# Mutating a minibinder against a Vibrio protein

The target is a D-glutamate N-acetyltransferase-like C-terminal domain-containing protein from Vibrio.

Target sequence: MLHGAQADALVLCHEIGRPHIRHLPHCQLPSISATIEANLAAAKLTNPNAALAGISLNTSALNKEEAKALCADWQETYNVPVTDPVRFGIQSIASYLNANF

Starting binder: QKKKKKIKLYNEEKDKDEEVDVKDLDPDGQAIFVLRLSKDEKNKDTEVYISPLKDKNSPVEYYVRLKSLSDALSLLEDVLKEAFASLSKSSSQ

In silico complex, binder last:
Amino acid sequence: MLHGAQADALVLCHEIGRPHIRHLPHCQLPSISATIEANLAAAKLTNPNAALAGISLNTSALNKEEAKALCADWQETYNVPVTDPVRFGIQSIASYLNANF
Amino acid sequence: QKKKKKIKLYNEEKDKDEEVDVKDLDPDGQAIFVLRLSKDEKNKDTEVYISPLKDKNSPVEYYVRLKSLSDALSLLEDVLKEAFASLSKSSSQ
């Protein structure tokens, strides 16, 4: 039996509406894209097939219609499932993981 | 009696196992979950690494090895729902 290559699937969790790092007021949180790229690059050092598999958002600062629109926009941008697990569940991320990993 | 969901994880910074409140795994900011999946048909272990990002001056990474992808998905679902539910719900109704 041959050993298969290990795959890394990354899920980012993020809270919408966080503007500043409190104890460093002139610094900002890294952008979402930069955070995704940094973590993918690190994972790919040991597994070149590592990939983003989903984004989980806390959208409690938004109404339901805004939250749906934001999740759809981010899904189009990052080409992975994006959801607020409390409002919409996590079935999209779970299905993606089962289908691709 | 109120039950908080806790899970046993290895804390890489402290080099020991801890009982961790699930809500601390996806804190007020960002967290990264990394699932390493074996494609070996005889060893389907799944490694889950969790990097909460709520305080960059105190980085903590957690680790657990699970027997299957199904177990890893259950952990992921528990963490995402429990952590976000604690941010958005009232405890007194």

All structures and binding outcomes here are computed predictions, not assay measurements.

## Round 1: L69→A and F84→M

Is this variant affinity-enhancing, affinity-reducing or neutral?

Result: Affinity-reducing, by prediction. In the starting binder, our baseline, loop residue F84 rests on target S56, L57, N58, P85 and V86, while helix residue L69 grazes target L97 and N98. The variant has no reliable pose. Lost hydrophobic bulk at either position may be responsible.

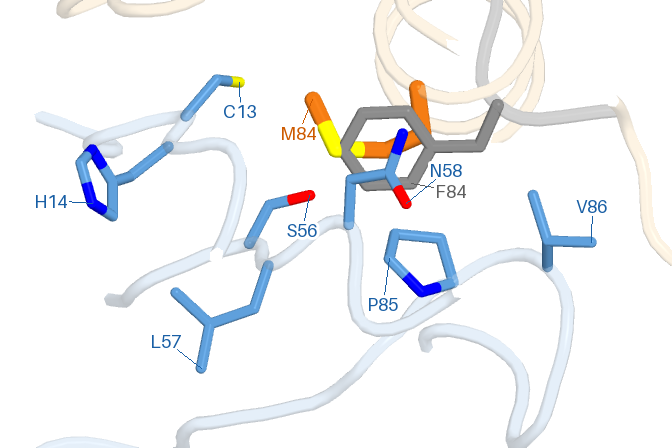
F84→M near target S56, N58, P85 and V86, with the old side chain gray, the new one orange and target residues blue. Here and below, any dashes link polar atoms that lie close in one sampled model; some don't hold up in repeat predictions, and the text doesn't count them.

## Round 2: A31→Q and L76→Y

Do these mutations make the association less stable?

Result: Yes, predicted stability falls. Binder strand residue A31 pairs its backbone with target C13, and helix residue L76 brushes target V11. The variant cannot be placed confidently, perhaps because a larger, more polar side chain crowds one of these sites.

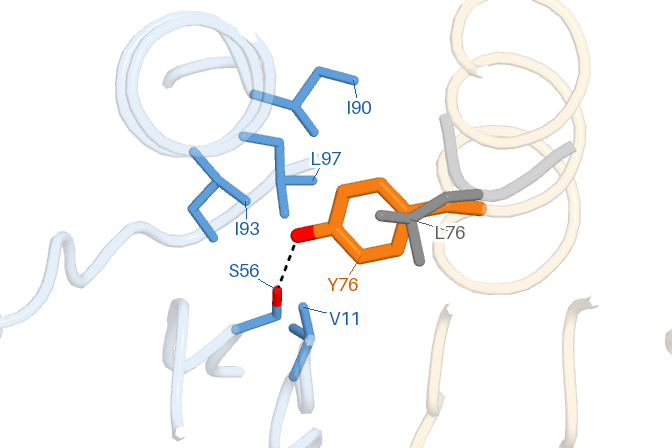
L76→Y near target V11, I90, I93 and L97.

## Round 3: Q30→G and D40→I

Do these mutations make a weaker binder?

Result: No, predicted binding is essentially unchanged, and the baseline stays. Glycine gives up binder Q30's packing against target H14, which seems dispensable here. Binder loop position 40 has no lasting target contact with either side chain.

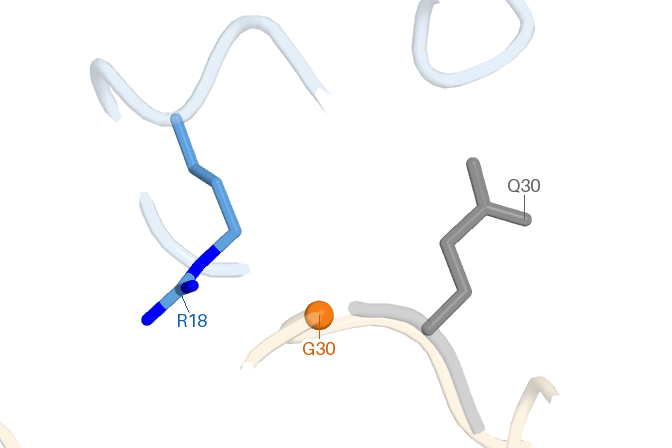
Q30→G near target R18, with the old binder laid onto the new pose.

## Round 4: L37→F and F84→L

Is the effect on interface affinity enhancing, neutral or detrimental?

Result: Neutral in the model, so neither is kept. The pose shifts: binder F37 still meets target F101 and adds packing on D8 and A9, while its backbone hydrogen bond moves from target A7 to D8. Binder R36 loses its salt bridge to D8, and L84 retains only target N58, P85 and V86. Gains and losses may cancel.

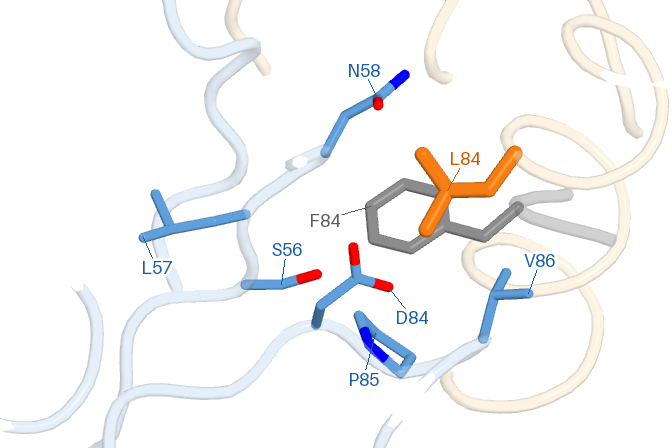
F84→L near target S56, N58, P85 and V86.

## Round 5: G29→R and L87→I

How would you classify this variant's affinity?

Result: Predicted to be reduced. Binder loop residue G29 forms a backbone hydrogen bond with target E15, and binder L87 only skims target N58. No dependable pose emerges. Arginine could complement E15's charge, but this loop may need glycine's small size and flexibility.

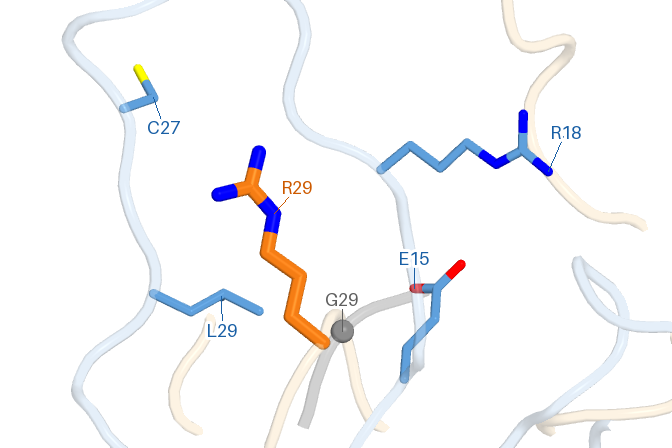
G29→R near target E15, R18 and L29.

## Round 6: R36→W and E77→L

Is the complex less stable with these mutations?

Result: Yes, it is computed to be less stable. Binder strand residue R36 forms a salt bridge with target D8, and helix residue E77 lies against target I90. Tryptophan cannot pair charges, and leucine might suit I90, but the pose is too uncertain to assign blame.

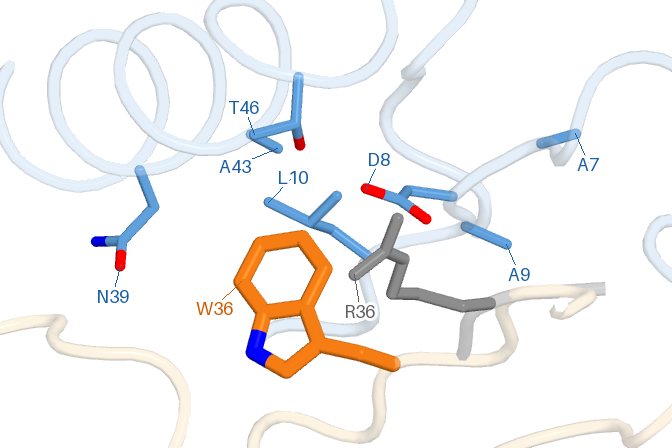
R36→W near target A7, D8 and T46, with the variant laid onto the earlier pose.

## Round 7: R36→H and L76→Q

Does this pair weaken binding?

Result: Yes, predicted binding is much weaker, with no trustworthy pose. Histidine is shorter than binder R36 and mostly uncharged, making it a poor partner for target D8. Glutamine puts a polar group beside hydrophobic target V11. Either could contribute.

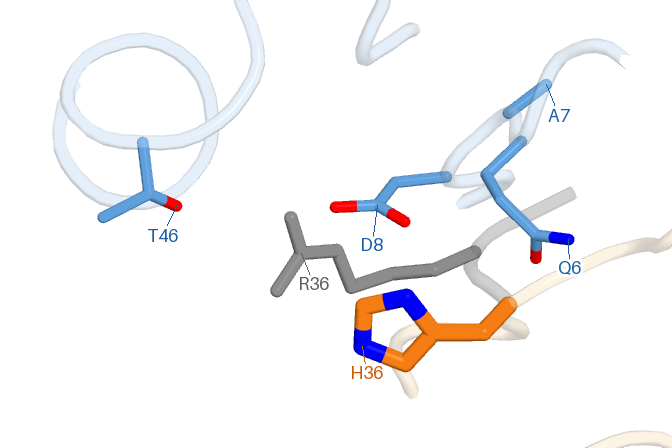
R36→H near target Q6, A7 and D8.

## Round 8: A31→E and E77→K

Do these mutations enhance affinity, harm it or leave it alone?

Result: The predicted effect is detrimental, and the pose is unresolved. Glutamate adds bulk and charge where the binder strand pairs with target C13, near acidic E15. Lysine reverses the charge beside target I90. Their effects cannot be separated.

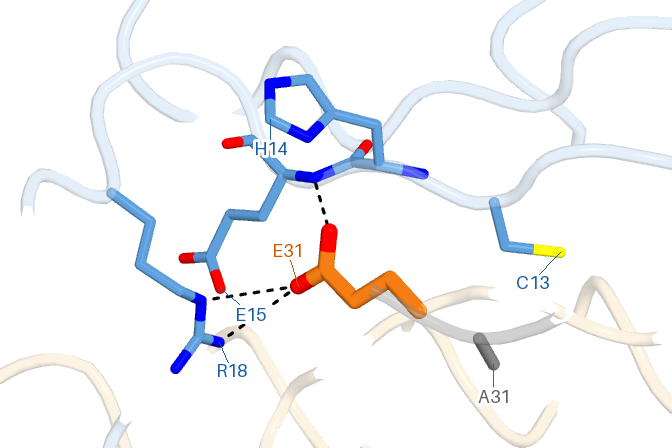
A31→E near target C13, H14 and E15.

## Round 9: N57→S and L76→H

Is this variant's affinity higher, lower or similar?

Result: Far lower, by prediction, and no convincing pose is found. Binder loop residue N57 has no persistent target contact, so suspicion falls on L76, beside target V11. Every more polar replacement there accompanies a loss, suggesting that leucine supports the binder's fold or a hydrophobic seam between the proteins.

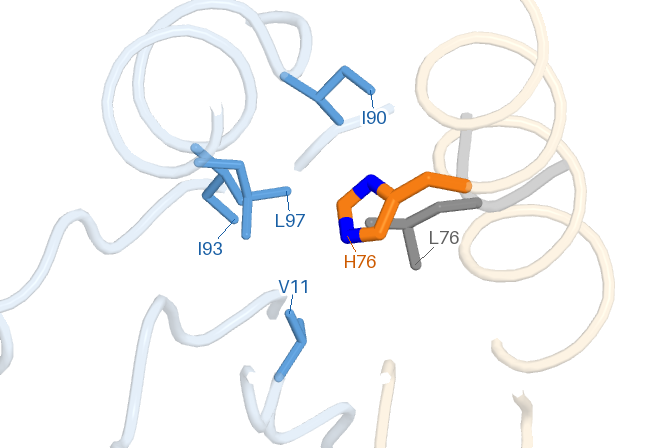
L76→H near target V11, I90, I93 and L97.

## Round 10: Q30→G and I32→Y

Do these mutations destabilize the association?

Result: No, modelled stability is about the same, and the baseline stands. In a shifted pose, binder Y32 keeps isoleucine's contact with target L12 but not N39. Binder G30 leaves target H14 and only grazes C13. A new hydrogen bond from binder K39 to the backbone of target F101 may compensate.

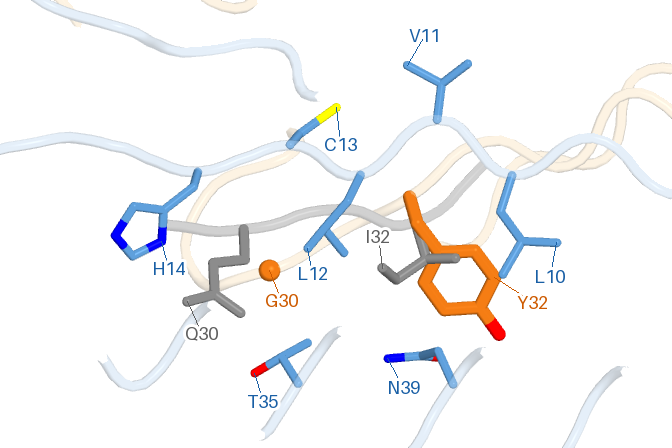
I32→Y and Q30→G near target L12, C13, H14 and N39.

## Round 11: L69→V and L73→I

Is the resulting binder weaker?

Result: No, expected binding holds about level, and neither mutation is adopted. On the binder helix, I73 covers target A94 and L97 as leucine does, while V69 just reaches target N98. Binder Q30 gains a hydrogen bond to target T35, and F84 meets target C13. This helix seems to tolerate conservative hydrophobic swaps.

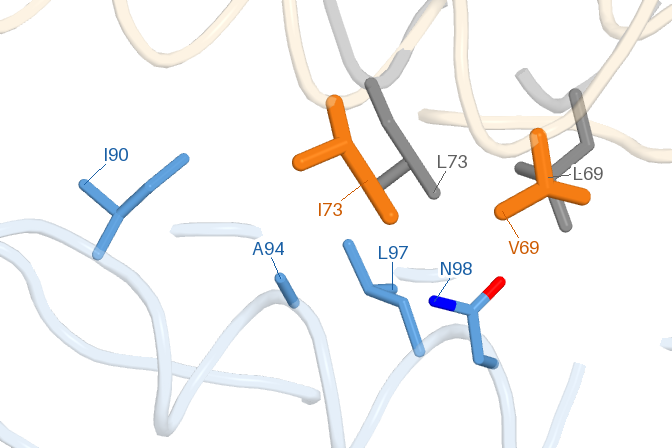
L73→I and L69→V near target A94, L97 and N98.

## Round 12: R36→F and K56→P

How would you classify the effect on interface affinity?

Result: Neutral, as computed, so the baseline remains. Binder F36 leans on target Q6 in place of arginine's salt bridge to D8, and loop residue P56 brushes target I21. Binder L37 loses its backbone bond to target A7. The salt bridge thus looks dispensable, and its loss alone is unlikely to explain rounds 6 and 7.

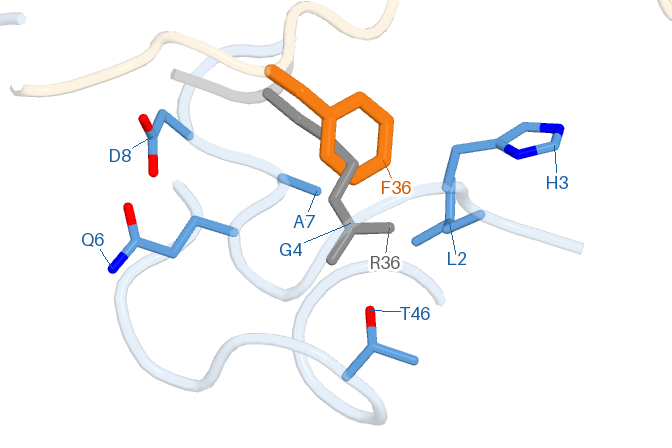
R36→F near target Q6, A7 and D8.

## Round 13: F33→V and L37→I

Is this variant affinity-enhancing, affinity-reducing or neutral?

Result: Strongly affinity-enhancing, by prediction, and it becomes the baseline. Binder V33 keeps the backbone bond to target V11, while binder A31 takes over phenylalanine's packing on target C13. Binder I37 still touches target F101. The pose shifts, with the backbones of binder L35 and I37 bonding to target D8 and R36's salt bridge gone.

Round 4 shows a similar shift without benefit, so these contacts are not the whole explanation. Valine and isoleucine are β-branched and favor strands, so they may steady the pairing, though neither is tested alone.

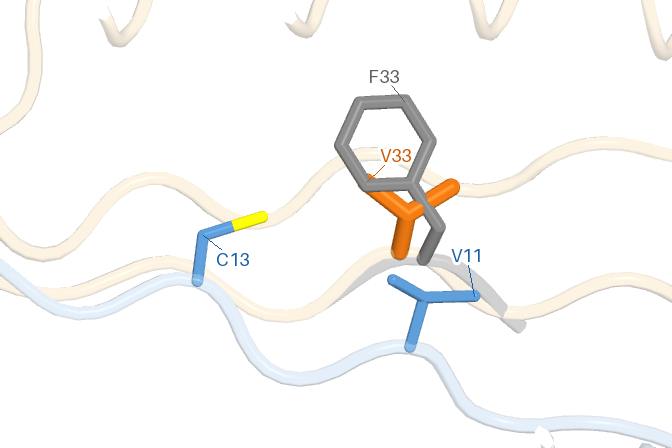
F33→V near target V11 and C13.

## Round 14: D26→Q and V34→M

Does this pair make the association less stable?

Result: No, predicted stability rises, and both mutations join the baseline. Binder strand residue V34 packs only on target A7, whereas the longer, flexible methionine also reaches G4, L10 and N39. Binder Q30 adds packing on target T35. In the binder loop, Q26 gives up aspartate's salt bridge to target R22, so fuller packing is the likelier source of the gain.

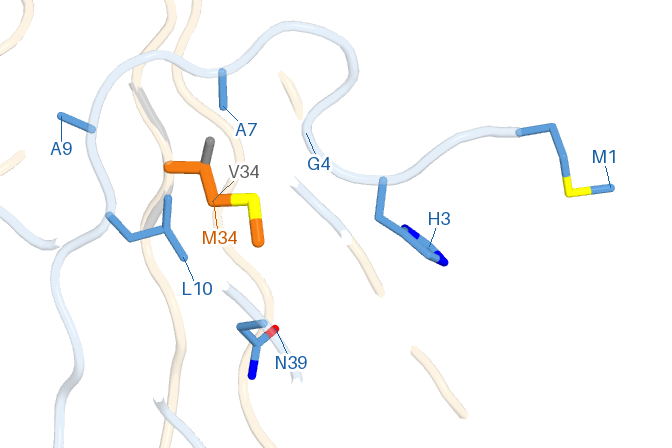
V34→M near target G4, A7, L10 and N39.

## Round 15: K39→R and K42→E

Do these mutations make a weaker binder?

Result: Yes, weaker in the model, so both are dropped. Neither binder loop position holds a stable target contact before or after, leaving the loss unexplained by contacts.

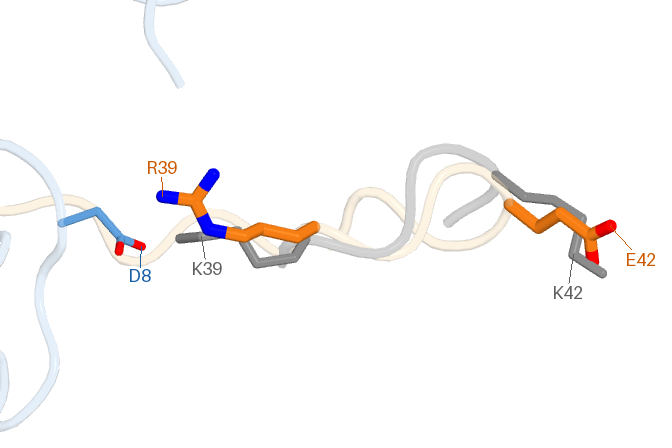
K39→R and K42→E with target D8.

## Round 16: I32→Y and I37→L

Is the effect on affinity enhancing, neutral or detrimental?

Result: Strongly detrimental, by prediction, and neither is kept. Binder Y32 retains target N39 but loses L12. Binder L37 still meets target F101 but lacks the backbone bond to D8. Binder Q30 also lets go of target T35, and A31 stops packing on target C13.

Both mutations remove β-branching from the strand. I32→Y is tolerated in round 10, which hints that I37 matters, though the baseline and accompanying mutation differ.

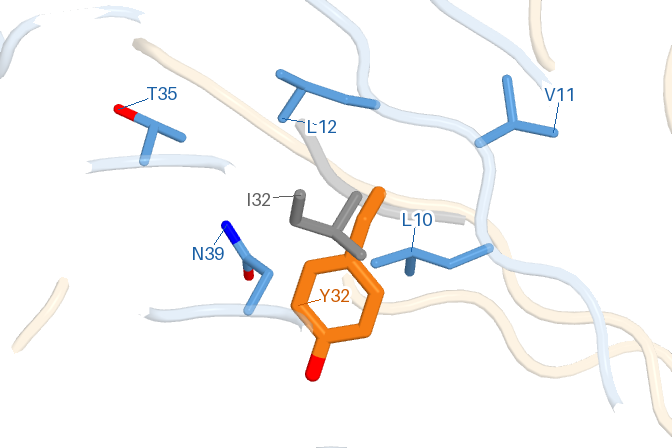
I32→Y near target L12, T35 and N39.

## What the predictions favor

The best design is the round 14 variant, carrying D26→Q, F33→V, V34→M and L37→I. It has a confident modelled interface and is predicted to bind far better than the starting binder.

Final binder: QKKKKKIKLYNEEKDKDEEVDVKDLQPDGQAIVMLRISKDEKNKDTEVYISPLKDKNSPVEYYVRLKSLSDALSLLEDVLKEAFASLSKSSSQ

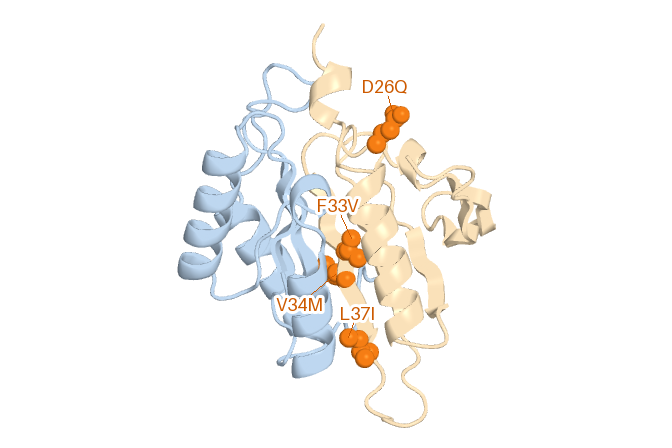
The final complex, with the target pale blue, the binder pale orange and the changed side chains as orange spheres.

The predictions favor a binder whose residues 29 to 37 pair, backbone to backbone, along target D8 to E15. Small side chains appear to suit binder positions 29 and 31, and β-branched ones 32, 33 and 37. Methionine at 34 spans target G4, A7, L10 and N39. The salt bridges made by binder D26 and R36 seem expendable.

Beside the strand, the modelled interface uses hydrophobic binder residues: L69 and L73 against target A94, L97 and N98, L80 against S56, P85 and I90, and F84 against C13. Binder E77 also rests on target I90, and both replacements tried accompany losses.

The predictions argue against polar replacements for binder L76, large side chains at 29 or 31, and losing β-branching at 32 and 37 together. Since every round pairs two mutations, each single-position preference remains an inference.